# Shaping a Minibinder Against a Winged Helix Domain

The binder covers a patch of β-strands on its target, together with neighbouring loops and the end of a helix. The target is a winged helix-turn-helix domain-containing protein from *Sunxiuqinia dokdonensis*, possibly one domain of it. All structures and binding effects here are computed, not measured.

Target sequence: MIKADIGNTAGRIWQYLDKNGESTLADIKRDLMLRGSAVRMALGWLARENKIFFYGDEDNLSIILLY

Starting binder, 94 residues: DEEIIDKLESLAKEFSKKLEESPDALLVAEVILAEIKKLFAKVDEIAAKVGKSFQKQLDKIKKIKDPEEQRRAAIRLKDQLARFIHYYKQLANQ

Predicted complex (target, then binder):
């Protein structure tokens, strides 16, 4: 289901950030081979759960985990 | 406020300089991140949580067996920390 897919993608992104530390949306897209829309929806999921912080320009967002 | 942010920038520059000069990248990272975390806790709750996140990354760096890989990871941590501090200063100046 779409909700399960977003949750799975969010988990993959969480693990990526946990391994690599602060990363950009572009880094995540490239390294996980994900579409931009999938990444943005999964990041929204993580943000709603208070698991990440965004900073930087909209075109070059940095994402860091909040443990 | 502005004084704390200026101290944070100074520590980020010191981190960069000491990593270039010191053979012990992990010790440099441990000492400087501890000082930065104390200042983050004075800024706000989000900065304190971000400091905790950087500490988690340092804890993983400690476990890296290859000294060259460990130094590269410490350099990446330094860059990530410097970017956050720079961005926070820009927000504070608005």
């Amino acid at each position: 289901m779409i909700k399960a897919d977003i949750g799975n993608t969010a988990g993959r992104i969480w693990q990526y950030l946990d391994k690599n530390g602060e990363s950009t949306l572009a880094d995540i897209k490239r390294d996980l081979m994900l579409r931009g829309s999938a990444v943005r929806m999964a990041l929204g999921w993580l943000a709603r759960e208070n698991k990440i912080f965004f900073y930087g320009d909209e075109d070059n967002l940095s994402i860091i985990l909040l443990y | 406020d502005e004084e704390i942010i200026d101290k944070l920038e100074s520590l980020a520059k010191e981190f960069s300089k000491k990593l270039e000069e010191s053979p012990d990248a992990l010790l440099v990272a441990e000492v400087i991140l501890a000082e930065i975390k104390k200042l983050f806790a004075k800024v706000d709750e989000i900065a304190a949580k971000v400091g905790k996140s950087f500490q988690k990354q340092l804890d993983k760096i400690k476990k890296i067996k290859d000294p060259e890989e460990q130094r590269r990871a410490a350099i990446r941590l330094k860059d990530q920390l410097a970017r956050f501090i720079h961005y926070y200063k820009q927000l504070a100046n608005q």

The binder's helix 3 (contact positions 46 to 60) meets target strand residues F53, I64 and L65, loop residues G21 and Y67, and helix residue D18. Its helix 4 (80 to 87) meets target N20, E22, F53 and Y55. Each round edits the working design, the best binder so far.

## Round 1. F54Y and Y87W

Together, F54Y and Y87W may make the binder far more potent at binding than the starting design. The binder's new Y54 keeps phenylalanine's packing against target I64, while also packing against and hydrogen bonding to target E22. Its broader W87 covers target F53 as well as Y55. Either edit could explain the gain, and both enter the working design.

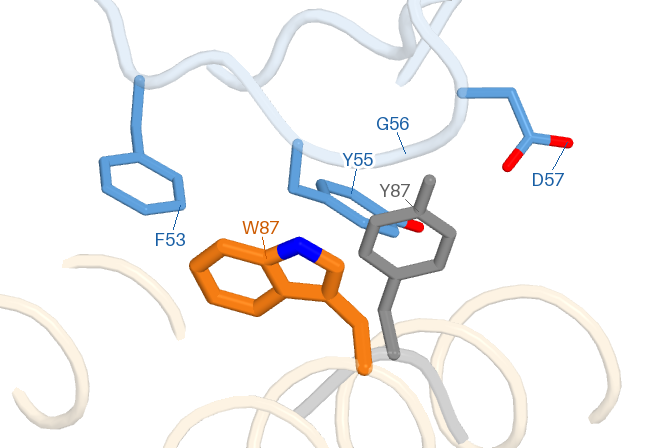
Y87W beside target F53 and Y55, with the old side chain gray, the new one orange and target residues blue. In every panel, a dashed line is a polar contact in that particular model; the text follows the consensus of the predictions, so the two can differ.

## Round 2. S53T and Q57M

With S53T and Q57M, binding is expected to stay about level with the working design. Threonine retains serine's hydrogen bond to the target L65 backbone and adds contact with target I64. Methionine trades glutamine's bond to the target E22 backbone for packing, perhaps an even exchange. Neither edit is kept.

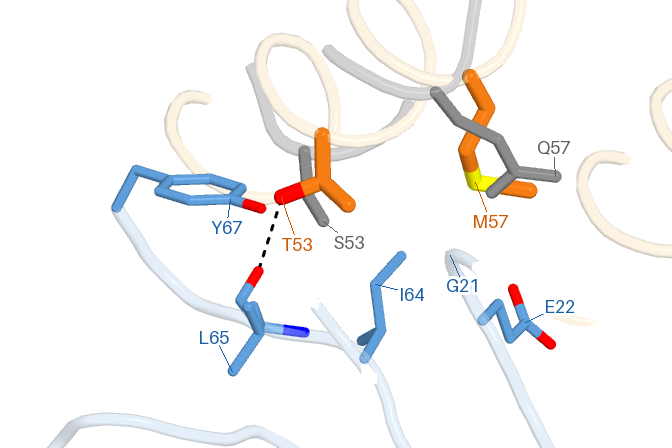
S53T and Q57M near target G21, E22, I64, L65 and Y67.

## Round 3. Y54R and K56L

In our computational screen, Y54R with K56L is predicted to weaken binding greatly. Arginine forms a salt bridge with target E22 but loses tyrosine's packing on E22 and I64. Leucine, like lysine, rests on target Y67. Charge pairing seems a poor substitute for the ring, and the pair is dropped.

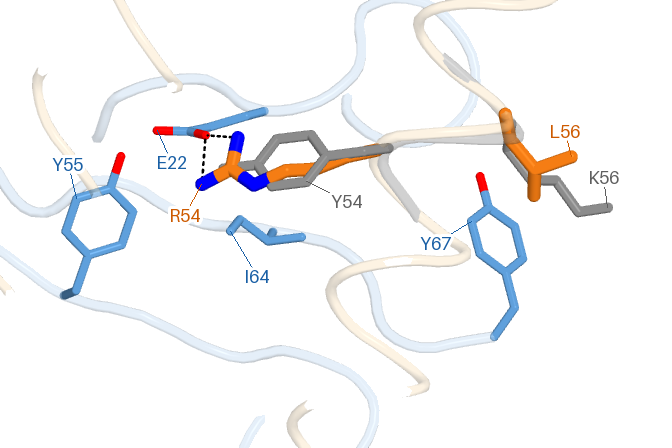
Y54R and K56L with target E22, I64 and Y67.

## Round 4. K60R and Q80Y

For K60R with Q80Y, the predicted call is worse. Arginine adds a salt bridge and a backbone hydrogen bond at target D18. Tyrosine preserves glutamine's contacts with target E22 and bonds to target D27. However, binder Y54 loses its packing on target I64, which may outweigh these additions. The working design stands.

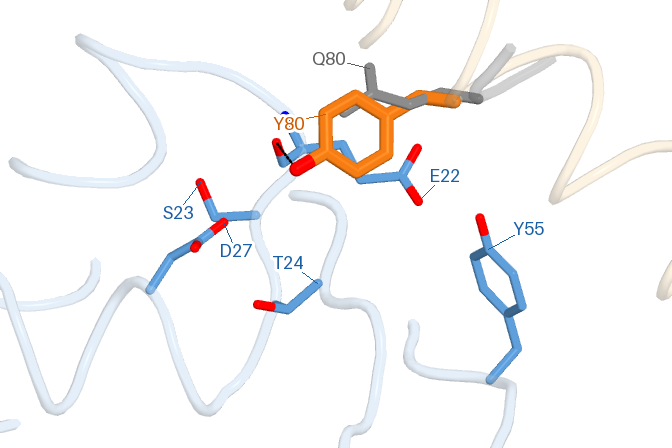
Q80Y near target E22 and D27.

## Round 5. Y54I and Q80G

Y54I and Q80G may leave the binder far less potent at binding than the working design. Isoleucine only grazes target I64, and glycine has no side chain to replace glutamine's. Both positions lose their hydrogen bonds and packing at target E22, a likely cause of the decline. Both edits are discarded.

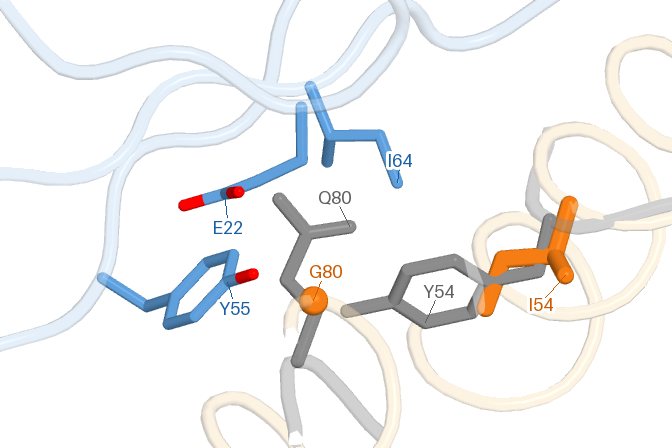
Y54I and Q80G with target E22, Y55 and I64.

## Round 6. Y54D and R83Y

Once Y54D and R83Y are introduced, binding is expected to fall steeply. No reliable pose emerges, so new contacts cannot be read. Aspartate could repel target E22, and tyrosine cannot reproduce the salt bridge that binder R83 makes there. Neither is carried forward.

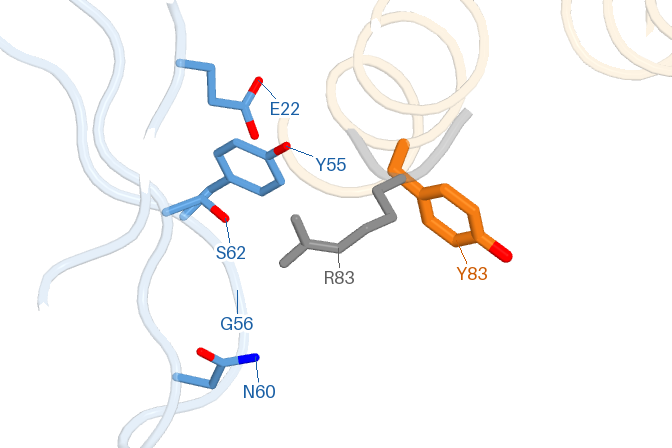
R83Y, laid onto the earlier design's pose, near target E22, Y55 and S62.

## Round 7. Q57R and W87K

Our screen predicts that Q57R with W87K weakens binding greatly. Arginine merely brushes target K19 to G21, losing glutamine's bond to the E22 backbone. Lysine contacts target Y55 but, unlike tryptophan, misses F53. Binder Y54 also loses target I64. The cause cannot be singled out, and the pair is rejected.

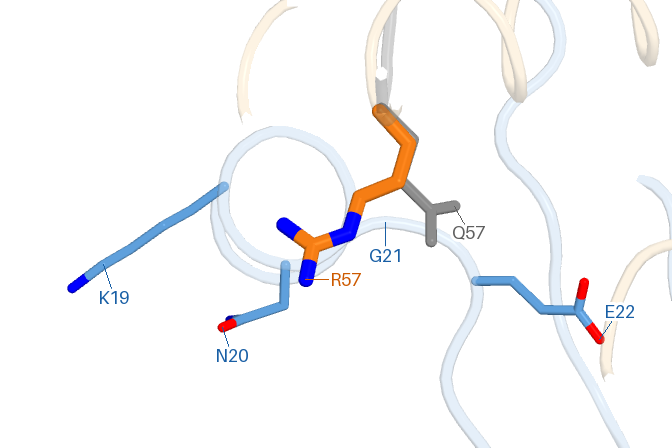
Q57R beside target K19, N20, G21 and E22.

## Round 8. V50A and K60N

The predicted call on V50A with K60N is no real difference. Alanine gives up most of valine's contact with target I64. Asparagine replaces lysine's packing on target D18 and K19 with a hydrogen bond to the D18 backbone, while binder K56 gains a salt bridge to D18. These gains may offset the losses, and the working design is unchanged.

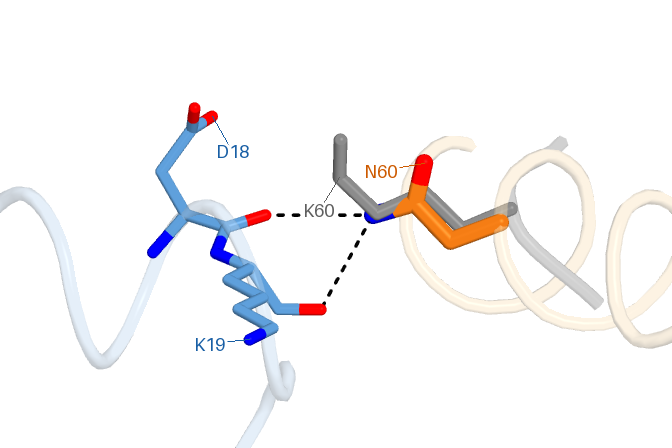
K60N beside target D18 and K19.

## Round 9. Y54H and K56F

Y54H with K56F may render the binder much less potent at binding. Phenylalanine keeps lysine's contact with target Y67, but histidine scarcely reaches target E22 or I64. A smaller aromatic ring apparently cannot span the two as tyrosine does. The edits are set aside.

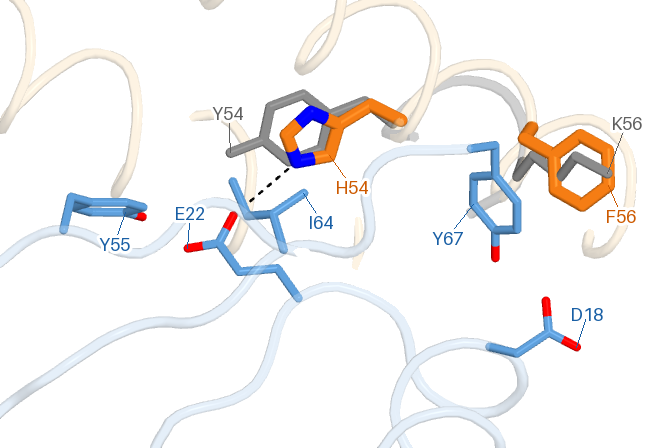
Y54H and K56F with target E22, I64 and Y67.

## Round 10. R83I and W87K

For the variant with R83I and W87K, binding is expected to remain roughly level. Isoleucine loses arginine's salt bridge to target E22 and hydrogen bond to target S62, and lysine again misses target F53. Binder F84 and Y88 gain packing on target I64 and F53, respectively, perhaps compensating. Neither edit is kept, but the result suggests that Q57R contributes to the loss in round 7.

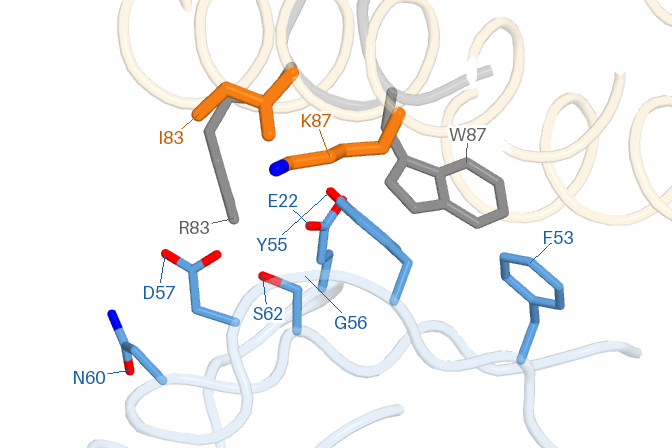
R83I and W87K near target E22, F53, Y55 and S62.

## Round 11. V50T and R83Q

In the screen, V50T with R83Q is predicted to weaken binding severely, and the complex has no dependable pose. Threonine brings a hydroxyl to a position facing hydrophobic target I64, and glutamine removes a charge partner of target E22. Since both positions tolerate other edits, the size of the loss is unexplained. Both are dropped.

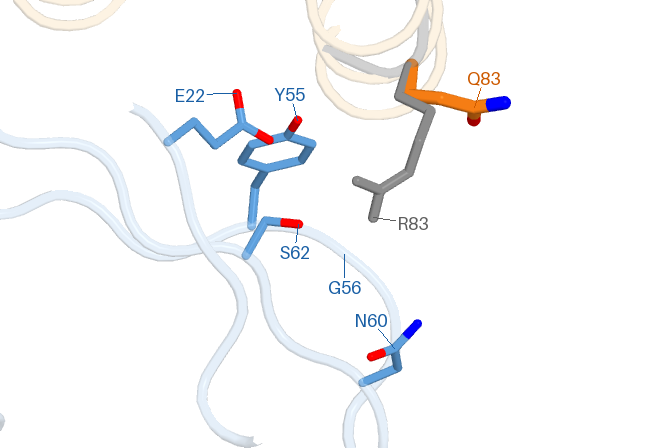
R83Q, laid onto the earlier design's pose, near target E22, Y55 and S62.

## Round 12. S53L and R83H

For S53L with R83H, the prediction is far worse. Leucine packs on target I64 and Y67 but has no hydroxyl to bond to the L65 backbone. Histidine retains arginine's contacts with target Y55 and S62, without the E22 salt bridge. Binder Y54 and Q57 also lose contacts, suggesting a wider disturbance. The working design stands.

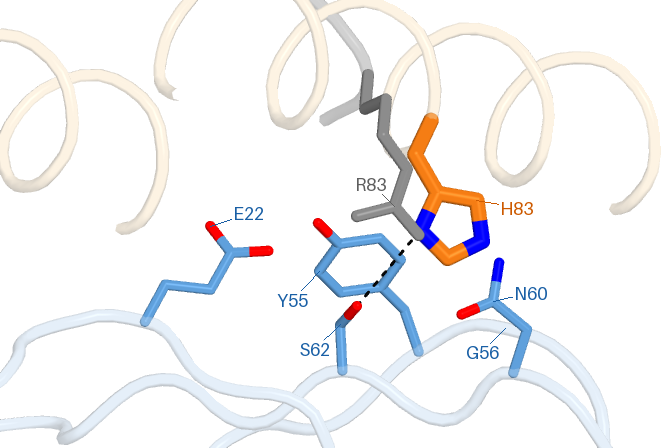
R83H near target E22, Y55, N60 and S62.

## Round 13. Q57K and Q80N

Q57K and Q80N may make the binder far less potent at binding. Lysine shifts to target N20, and the shorter asparagine touches target E22 without hydrogen bonding. Both glutamines' bonds to the E22 backbone are thus lost, plausibly loosening the hold on this loop. Neither edit is adopted.

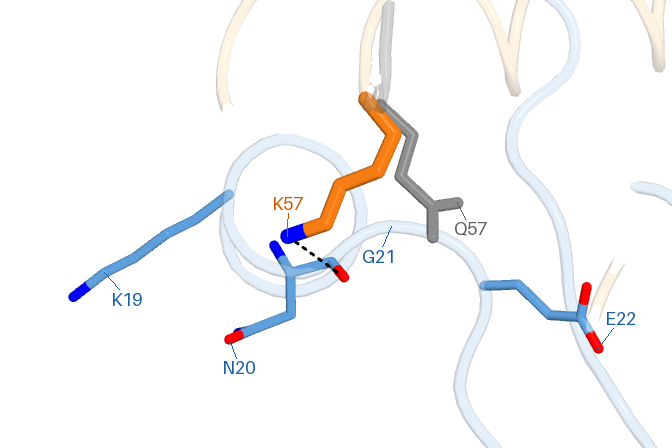
Q57K beside target N20, G21 and E22.

## Round 14. K60I and R76I

With K60I and R76I, binding is expected to drop sharply, and the binder cannot be placed with confidence. Binder K60 ordinarily lies against target D18 and K19, while binder R76 bonds to the backbone of target N20 and E22. Isoleucine side chains cannot hydrogen bond and probably suit this polar edge poorly. The pair is discarded.

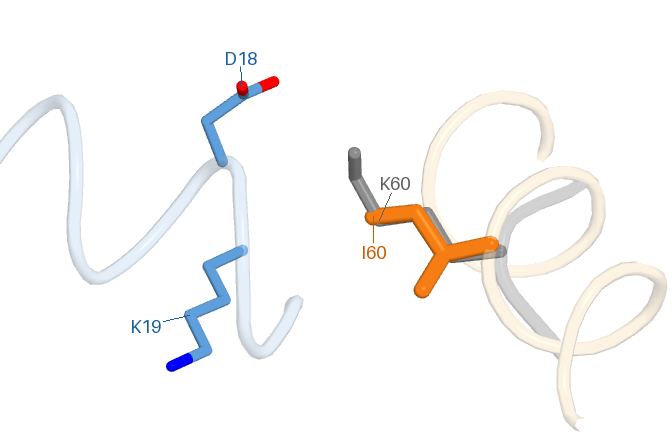
K60I, laid onto the earlier design's pose, beside target D18 and K19.

## Round 15. I46E and Q80D

Our screen predicts much weaker binding for I46E with Q80D, again without a trustworthy pose. Glutamate replaces a hydrophobic contact with target F53, and aspartate puts a negative charge near target E22. Either mismatch could be responsible, and neither edit is retained.

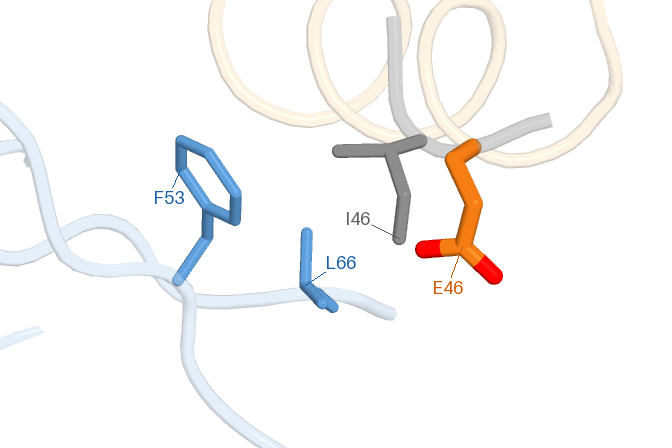
I46E, laid onto the earlier design's pose, near target F53 and L66.

## Round 16. A73Q and L91Q

The predicted call on A73Q with L91Q is better. Both lie on the binder's helix 4, and neither position contacts the target consistently before or after editing, so the contacts do not explain the gain. Glutamine may favor the helix or its exposure to solvent. Both edits join the working design.

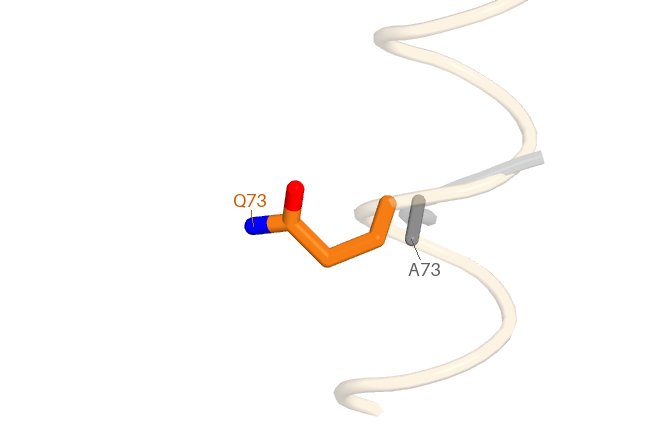
A73Q, with no target residue close enough to be drawn.

## Round 17. S53M and W87F

S53M with W87F may render the binder less potent at binding than the updated working design. Phenylalanine preserves tryptophan's contacts with target F53 and Y55. Methionine packs widely, on target G21, E22, I64 and Y67, but forfeits the L65 backbone bond. As in round 12, extra packing may not repay that loss. Both edits are dropped.

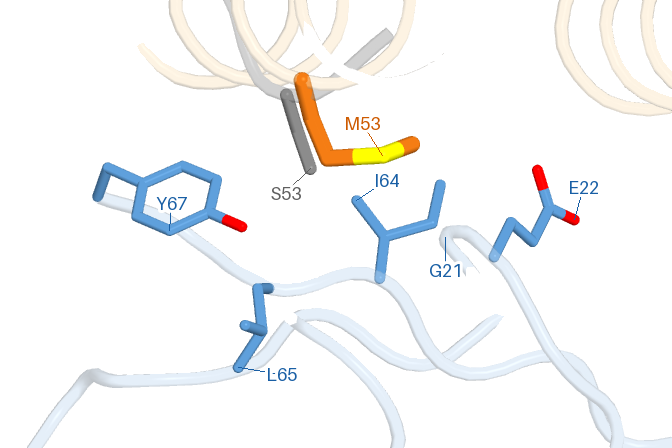
S53M among target G21, E22, I64, L65 and Y67.

## Round 18. K56Q and R83L

Once K56Q and R83L are made, binding is expected to decrease. Glutamine keeps lysine's contact with target Y67, while leucine exchanges the salt bridge to target E22 for packing on Y55. The lost bridge may matter, although round 10 tolerates its absence. The working design is unchanged.

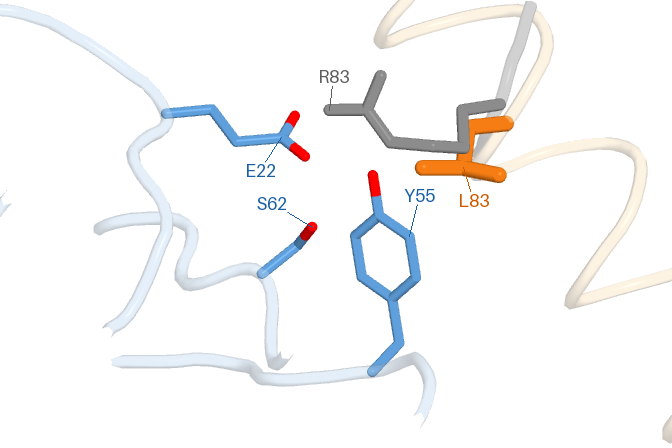
R83L near target E22, Y55 and S62.

## Round 19. I46W and Y54N

In our screen, I46W with Y54N is predicted to weaken binding greatly. Tryptophan keeps isoleucine's contact with target F53 and adds L66, but asparagine makes no lasting contact with the target. Losing tyrosine's span from target E22 to I64 is the likelier cause, and the pair is rejected.

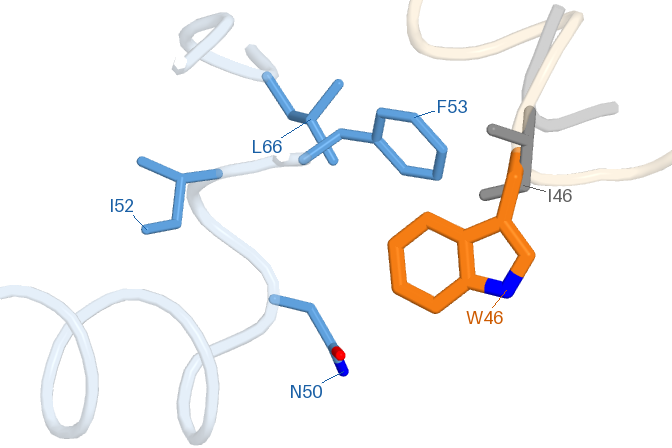
I46W near target F53 and L66.

## What the target asks of a binder

The best design comes from round 16 and carries F54Y, A73Q, Y87W and L91Q. It has a confidently modelled interface and is predicted to bind far better than the starting design.

Final binder: DEEIIDKLESLAKEFSKKLEESPDALLVAEVILAEIKKLFAKVDEIAAKVGKSYQKQLDKIKKIKDPEEQRRQAIRLKDQLARFIHWYKQQANQ

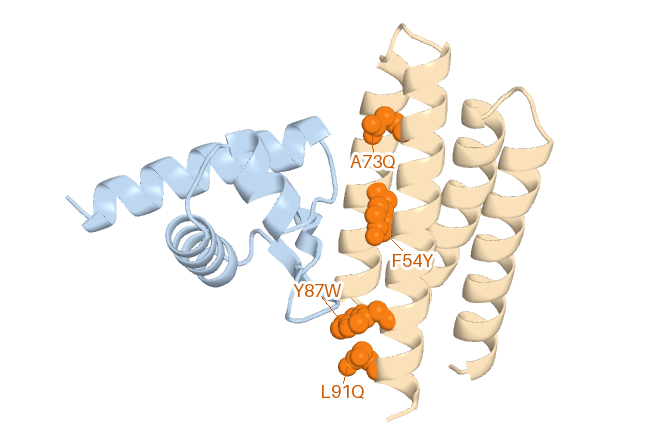
The final complex, with the target pale blue, the binder pale orange and side chains that differ from the start as orange spheres.

The predictions most clearly favor tyrosine at binder position 54, where it hydrogen bonds to target E22 and packs on I64. Every variant replacing it fares far worse, though each carries a second edit. Around the target's E22 loop, they favor long polar side chains that reach its backbone: binder Q57, R76 and Q80. Methionine at 57 is tolerated alongside S53T, and binder R83 supplies a salt bridge that is sometimes dispensable.

Over the target's strands, the predictions favor hydrophobic binder residues at 46 and 50, aromatic ones at 84 and 87 against target F53 and Y55, and a small hydroxyl side chain at 53 for the target L65 backbone. Away from the contacts, they favor glutamines at 73 and 91, tested only together.

Because all edits are paired, the warnings are inferences. The predictions argue against acidic binder residues near target E22 or F53, bulky hydrophobic ones at 53, positive charge at 57, shorter side chains at 80, and isoleucines along the polar edge at 60 and 76.